# Fitting a minibinder to an archaeal lipoate–protein ligase

The site on this archaeal lipoate–protein ligase posed a problem of mixed chemistry. Its strands offered greasy side chains and polar backbone groups, while acidic and basic residues lay close by. A binder had to cover the nonpolar surface without stripping water from polar groups that it could not pair. Every structure and every verdict on binding here was computed, not measured.

Target sequence: MRTITHVYKPKDGKMIRVILALDNGKISKVVFAGDFFIDPPEKIKELENTLNGKGIEEALHLIETLLGEKVNLIGCSIEDFKKALHEAYTKSRA

Starting minibinder: MSNKEILKAYLQKVEEFKELMRQGKKEEAEKIAEEIYKDRKRVDKILREEFPELYEGAEDFEESNDLYGIARFIFQ

Co-folded model of the target and the binder:
Amino acid sequence: MRTITHVYKPKDGKMIRVILALDNGKISKVVFAGDFFIDPPEKIKELENTLNGKGIEEALHLIETLLGEKVNLIGCSIEDFKKALHEAYTKSRA
Amino acid sequence: MSNKEILKAYLQKVEEFKELMRQGKKEEAEKIAEEIYKDRKRVDKILREEFPELYEGAEDFEESNDLYGIARFIFQ
């Protein structure tokens, strides 16, 4: 299991810290931390739990799906979350 | 208190703050927010010393840490 921490800072948005643990190339644990706001607030934990056991391509799709409806994001975008996770995953493979 | 007990107490204070804000109890939330703020430096020091891998990549930013998010990873 590898734990990777990555900070993604959107140009005019809030940073997103991704703390990512991989097991056999799949997500075993992930947290998205930062000063962004997400409403409803439980959605971030729902996303994190849903990503467990997923490979990167499915995880990126799930971010879009889970954050794409009935969710308000302030300080960052869905694309910011996807980019943050993708960069963390790429860093874990280096 | 052990360092892990300190971190867990901090996490619980932040959860309590969030719940009080959800309930519209701003004055009560403000009191616990003051406690959270006072604890900030001690919690940051513990996390940096015991879990330095969770801070990798933050050197290019002013300390704008979501200590709550970092602590959640430890106890998840």

In the starting model, the binder's helix 3 lay against the target's strands, and helix 1 reached a target helix at K45. Each mutant was made from the running best and compared with it.

## Helices 1 and 3

The first mutation was Y68N, in helix 3, where the binder's tyrosine only grazed target K45. In simulations of the complex, this mutant was predicted to bind less favorably than the starting design, and it was dropped. No reliable pose emerged. The ring may have supported the binder's own fold, since its sparse contact with the target hardly explained the loss.

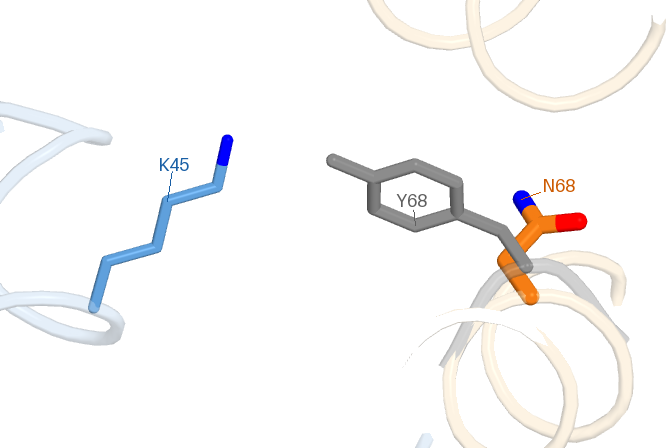
Y68N near target K45, with the old side chain in gray, the new one in orange and the target in blue. The close-ups each come from a single predicted structure, whose polar contacts are dashed; the discussion ignores those that don't recur across predictions.

R22H changed a helix 1 arginine that brushed target P41 and E42. Predicted affinity improved, and the mutation was kept. The histidine hydrogen-bonded to target D39 and packed against D39, P40 and P41. A compact ring with polar nitrogens probably suited this patch of prolines and carboxylate better than a long, mobile chain.

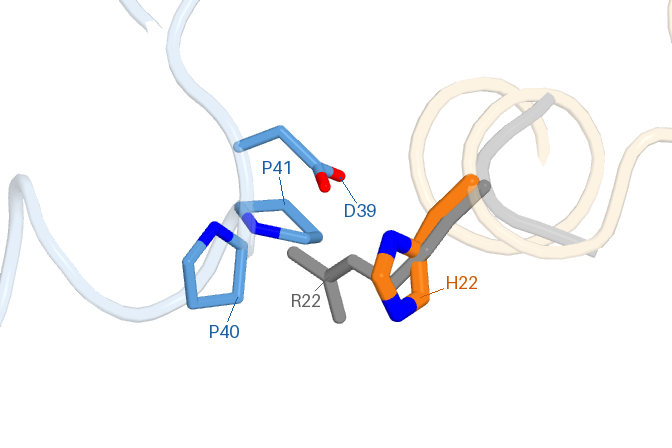
R22H by target D39, P40 and P41, with the old binder laid onto the new pose.

E15D shortened the helix 1 acid that formed a salt bridge with target K45. Carrying it, the binder was predicted to interact more strongly than the running best, so it was carried forward. Aspartate made the same bridge. Its shorter chain may have lost less freedom on pairing, but the contacts alone did not explain the gain.

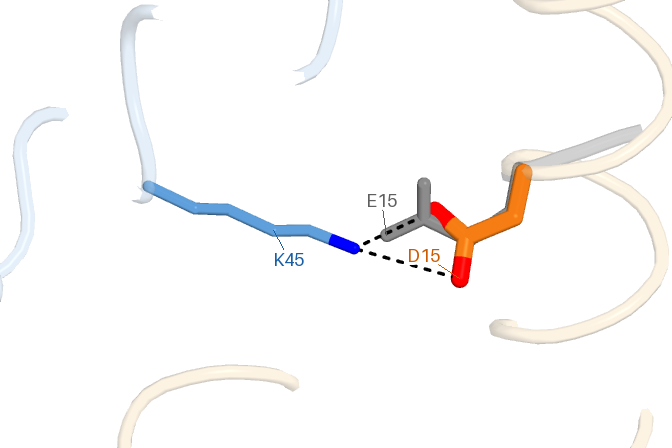
E15D beside target K45.

The next mutant combined K18L, E19R and F73W. In helix 1, K18 had packed against target P41 and E19 had skimmed it. In helix 3, F73 had rested on target T3, I19, K29 and V31, with a backbone hydrogen bond to K29. The mutant was predicted to bind more favorably than the running best, and all three mutations were kept.

L18 and R19 met P41 much as before, while W73 retained the phenylalanine's contacts and added target L20, A21 and V30. Binder L54 took over from I70 in packing against target I19. The larger ring plausibly covered more of the strands, but the credit could not be divided among the mutations.

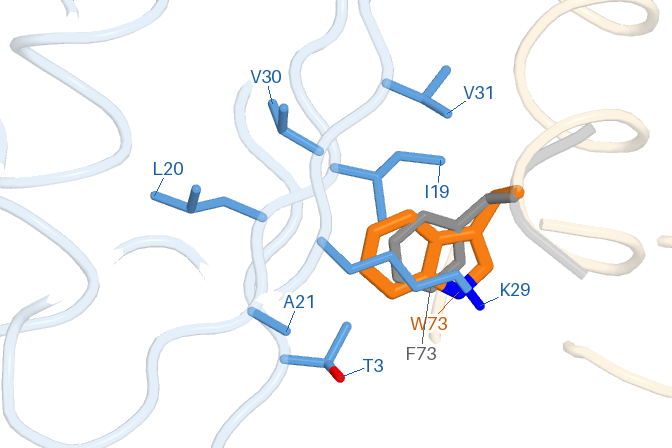
F73W against target T3, I19, L20, A21, K29, V30 and V31.

Y68W enlarged the tyrosine that lay at the fringe of target K45. Computed affinity fell, and the tyrosine stayed. Tryptophan packed against target P41 and I44, and binder R72 against K45, but backbone hydrogen bonds from binder L54 to target T5 and from binder Q76 to target K29 disappeared. With both a smaller and a larger replacement faring worse, tyrosine seemed the best fit of the three for seating helix 3.

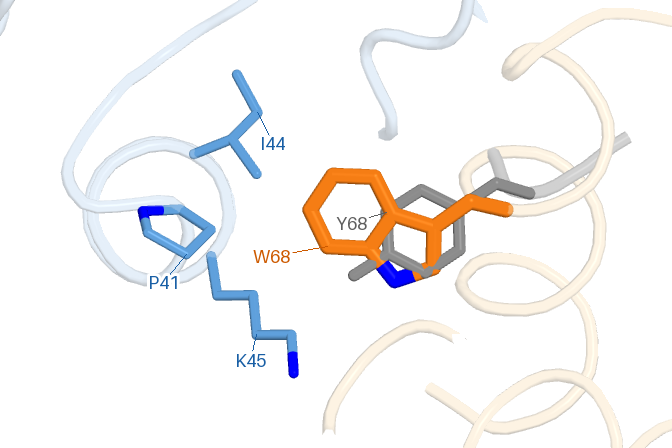
Y68W near target P41, I44 and K45.

## Helix 3 and its flanking loops

D66E lengthened a helix 3 acid that paired with target R17 and packed against A33. The modelled interaction roughly matched that of the running best, and aspartate was retained. Glutamate preserved both contacts, so either acid apparently served in this pose. Elsewhere, binder R72 gained packing on target I44 and K45, while binder L54 and Q76 lost backbone hydrogen bonds and I70 left target R17.

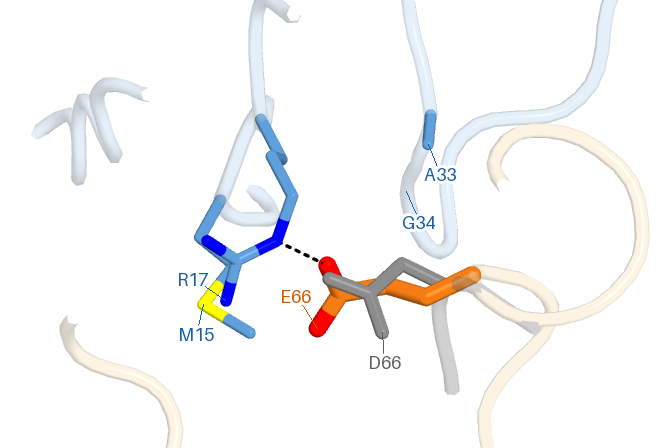
D66E among target M15, R17, A33 and G34.

Q76N shortened the binder's last residue, which had packed against target K29 and hydrogen-bonded with both K29 and the backbone of V30. Simulations predicted that the mutant would bind about as favorably as the running best, and it was not adopted. Asparagine kept the K29 contacts but lost the bond to V30, which probably counted for little at the chain's end.

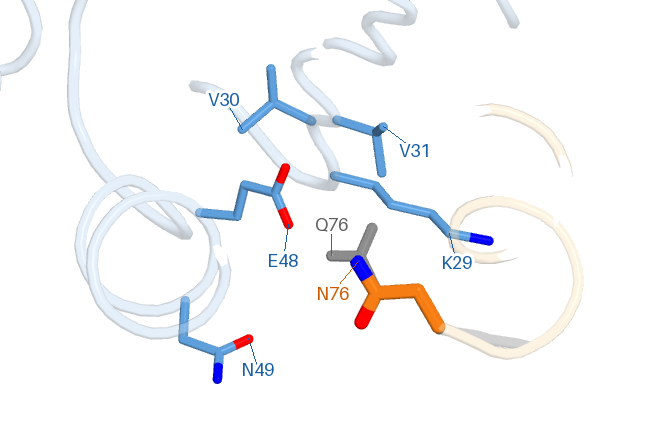
Q76N near target K29, V30 and V31.

A58G removed a methyl group from the loop before helix 3, where the alanine lay just within reach of target V7 and R17. Predicted affinity was essentially unaltered, and alanine stayed. Glycine made the same glancing contacts, suggesting that the methyl contributed little.

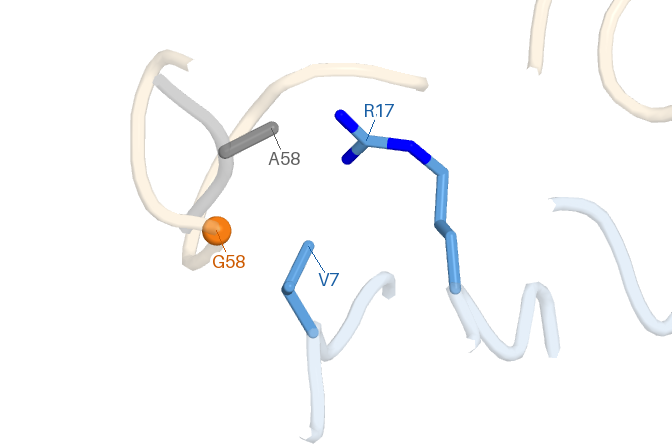
A58G near target V7 and R17, with the old binder laid onto the new pose.

E63S, in the same loop, replaced a glutamate with no lasting target contact. The binder's predicted interaction became stronger, making this the running best. Serine hydrogen-bonded to target D35, so a likely repulsion between acids had given way to a donor and acceptor pair. Further away, binder L18 reached target F37, E53 gained a backbone hydrogen bond to target T5, and E56 bonded to the backbone of target V7, as though the whole binder had settled.

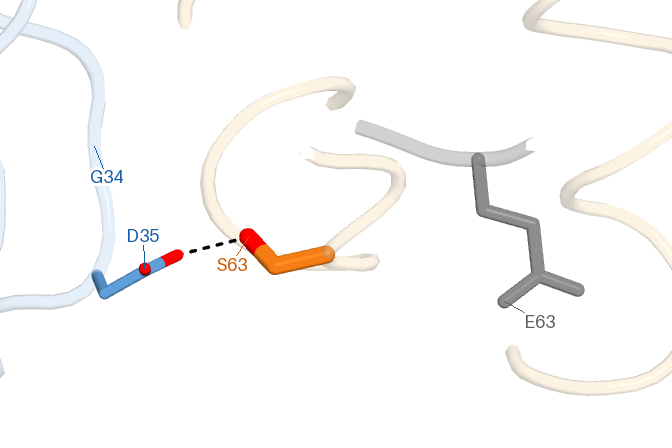
E63S by target G34 and D35, with the old binder laid onto the new pose.

E53D shortened the loop residue that had just acquired that bond to target T5. This mutant was predicted to bind far less favorably and was discarded. Aspartate scarcely reached T5, binder E56 lost its hold on target V7, and L18 left target F37. Aspartate prefers somewhat different backbone conformations from glutamate, and it may have shifted the loop away from the strand.

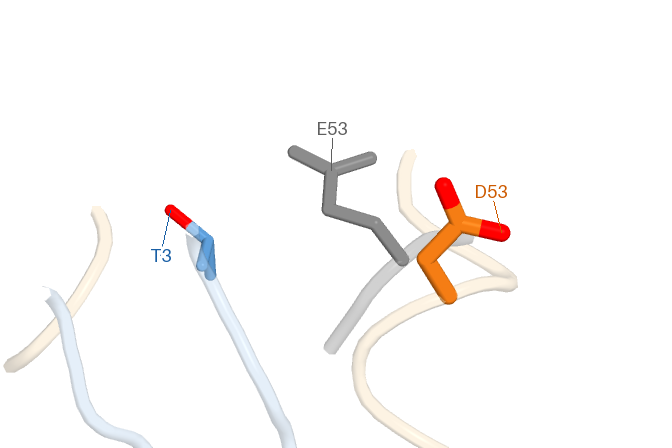
E53D near target T3.

## The end of helix 3, and helix 2

R72H replaced a helix 3 arginine that formed a salt bridge with target E48 and a hydrogen bond to the backbone of F32. Computed affinity dropped sharply, so arginine remained. Histidine managed a hydrogen bond to E48 but missed F32. Binder Y68 gained a bond to target K45, while L18 lost target F37 and H22 lost D39. A short, mostly neutral ring presumably could not replace arginine's reach and charge.

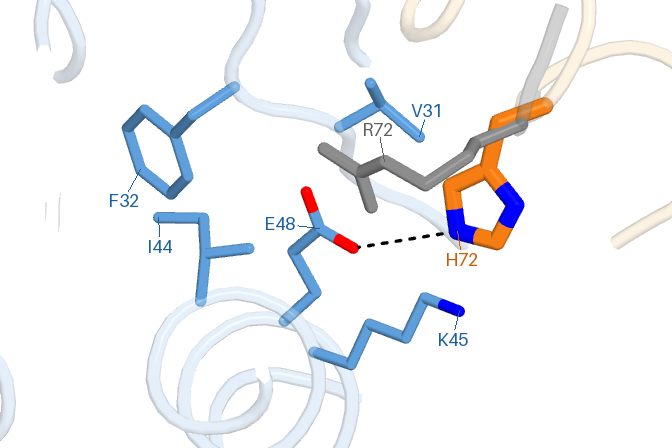
R72H near target F32, K45 and E48.

W73M exchanged the tryptophan spread across the target's strands for a flexible chain. The modelled interaction was much weaker, and tryptophan was retained. Methionine touched only target I19, K29 and V31, without the backbone hydrogen bond. Binder I70 regained target I19, but L18, H22 and E56 all lost packing. A broad, rigid ring seemed to steady contacts well beyond its own patch.

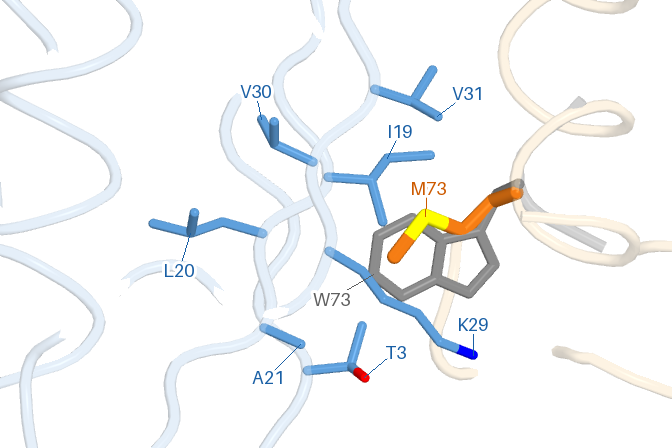
W73M against target I19, K29 and V31.

K31R changed a helix 2 lysine that made no consistent contact with the target. In simulations, the mutant was predicted to bind about as well as the running best, and it was set aside. Arginine also stayed clear of the target, as expected of a conservative swap outside the interface. A salt bridge appeared between binder D60 and target R17, without evident benefit.

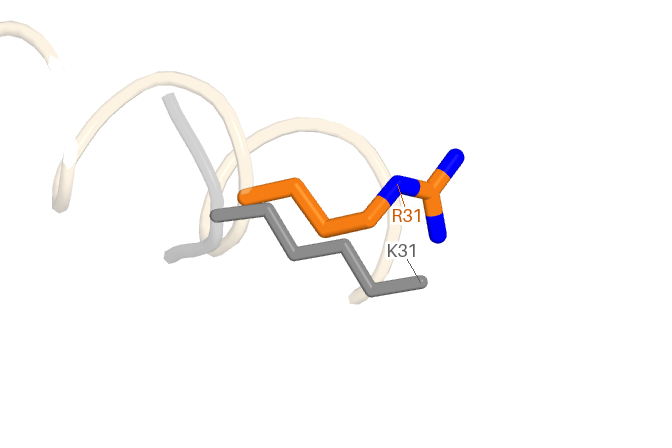
K31R, with no target residue close enough to be drawn.

## The loop and helix 3 around target R17

L54F, D66N and W73R were made together. Loop residue L54 had packed against target I19 and made a backbone hydrogen bond to T5. D66 by now paired with target R17, packed against M15 and G34, and hydrogen-bonded to G34 through both side chain and backbone. W73 had covered the patch around target I19 and V31.

Predicted affinity was severely compromised, and none of the mutations was kept. The mutant had no dependable pose. Crowding at 54, lost charge at 66 and a charge on the greasy patch at 73 were all plausible causes, but none was isolated.

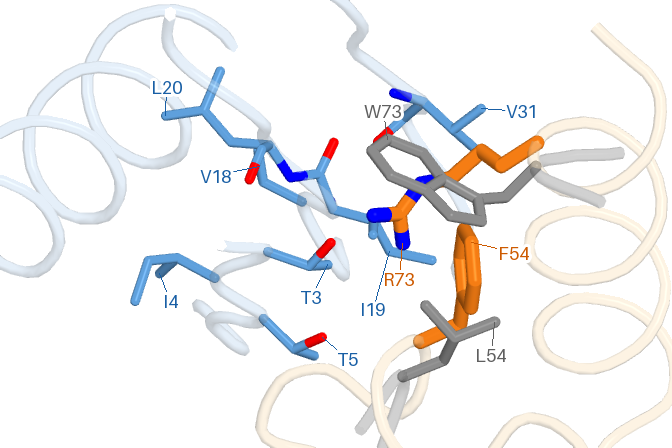
W73R and L54F near target T3, T5, I19 and V31, with the mutant laid onto the earlier design's pose.

E62S replaced a loop glutamate that had no persistent partner on the target. Carrying it, the binder formed a stronger predicted interaction and became the running best. Serine made only a faint contact with target R17, too little to explain the gain. Removing charge from an acid-rich loop may have helped it adopt its bound shape.

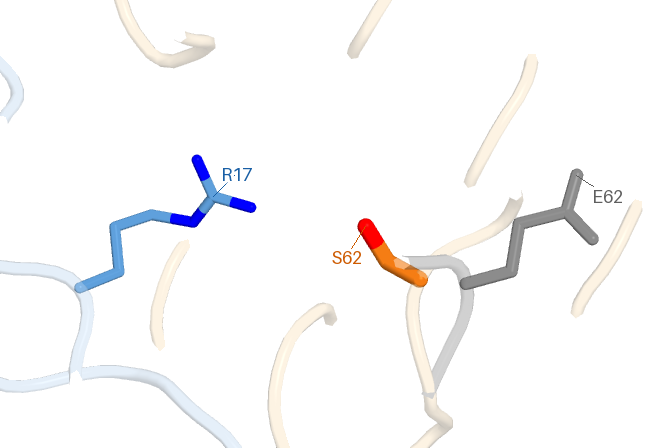
E62S near target R17.

D66E was then tried in this background, where the aspartate still engaged target M15, R17 and G34. The mutant was predicted to bind less favorably than the running best, and aspartate stayed. Glutamate kept the R17 bridge and G34 packing but lost M15 and the hydrogen bonds to G34. Binder N65 also lost its bond to the backbone of target F36, while R72 gained packing on target I44 and K45. The extra methylene, tolerated earlier, probably mattered once aspartate was fitted closely to the target's backbone.

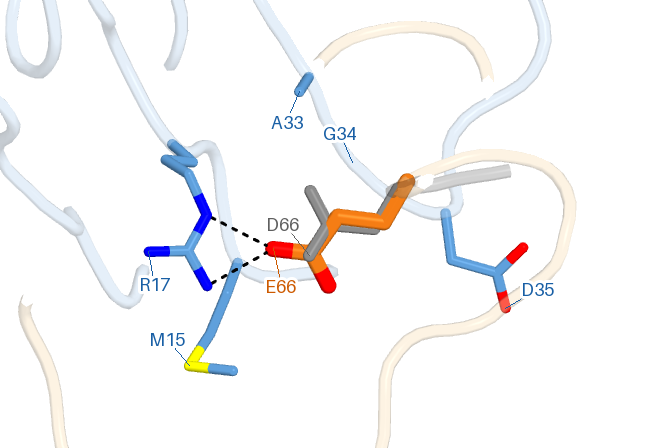
D66E among target M15, R17, A33, G34 and D35.

## The whole interface

The best design overall was the E62S mutant, which also carried E15D, K18L, E19R, R22H, E63S and F73W. It had a confidently modelled interface and was predicted to bind far better than the starting design.

Final sequence: MSNKEILKAYLQKVDEFLRLMHQGKKEEAEKIAEEIYKDRKRVDKILREEFPELYEGAEDFSSSNDLYGIARWIFQ

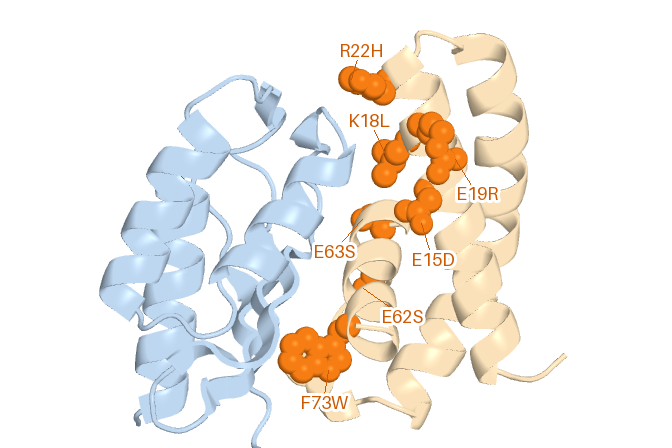
The final complex, with the target in pale blue, the binder in pale orange and the side chains that differ from the start as orange spheres.

The predictions favored a large aromatic at binder position 73, covering the strands around target I19 and V31, and arginine at 72, linking target E48 to the backbone of F32. At 66 they favored aspartate, fitted to target R17 and G34. Along the strand holding target T5 and V7, the preferred design used binder E53, L54 and E56, with glutamate strongly favored over aspartate at 53.

Around this core, they favored aspartate at 15 opposite target K45, histidine at 22 against target D39 and its neighboring prolines, serine over glutamate at 62 and 63, and tyrosine at 68. The tested swaps at 31, 58 and 76 made little difference. The predictions argued against giving up the ring at 73, shortening 53 or 72, lengthening a closely fitted 66, resizing 68, or placing an acid beside target D35.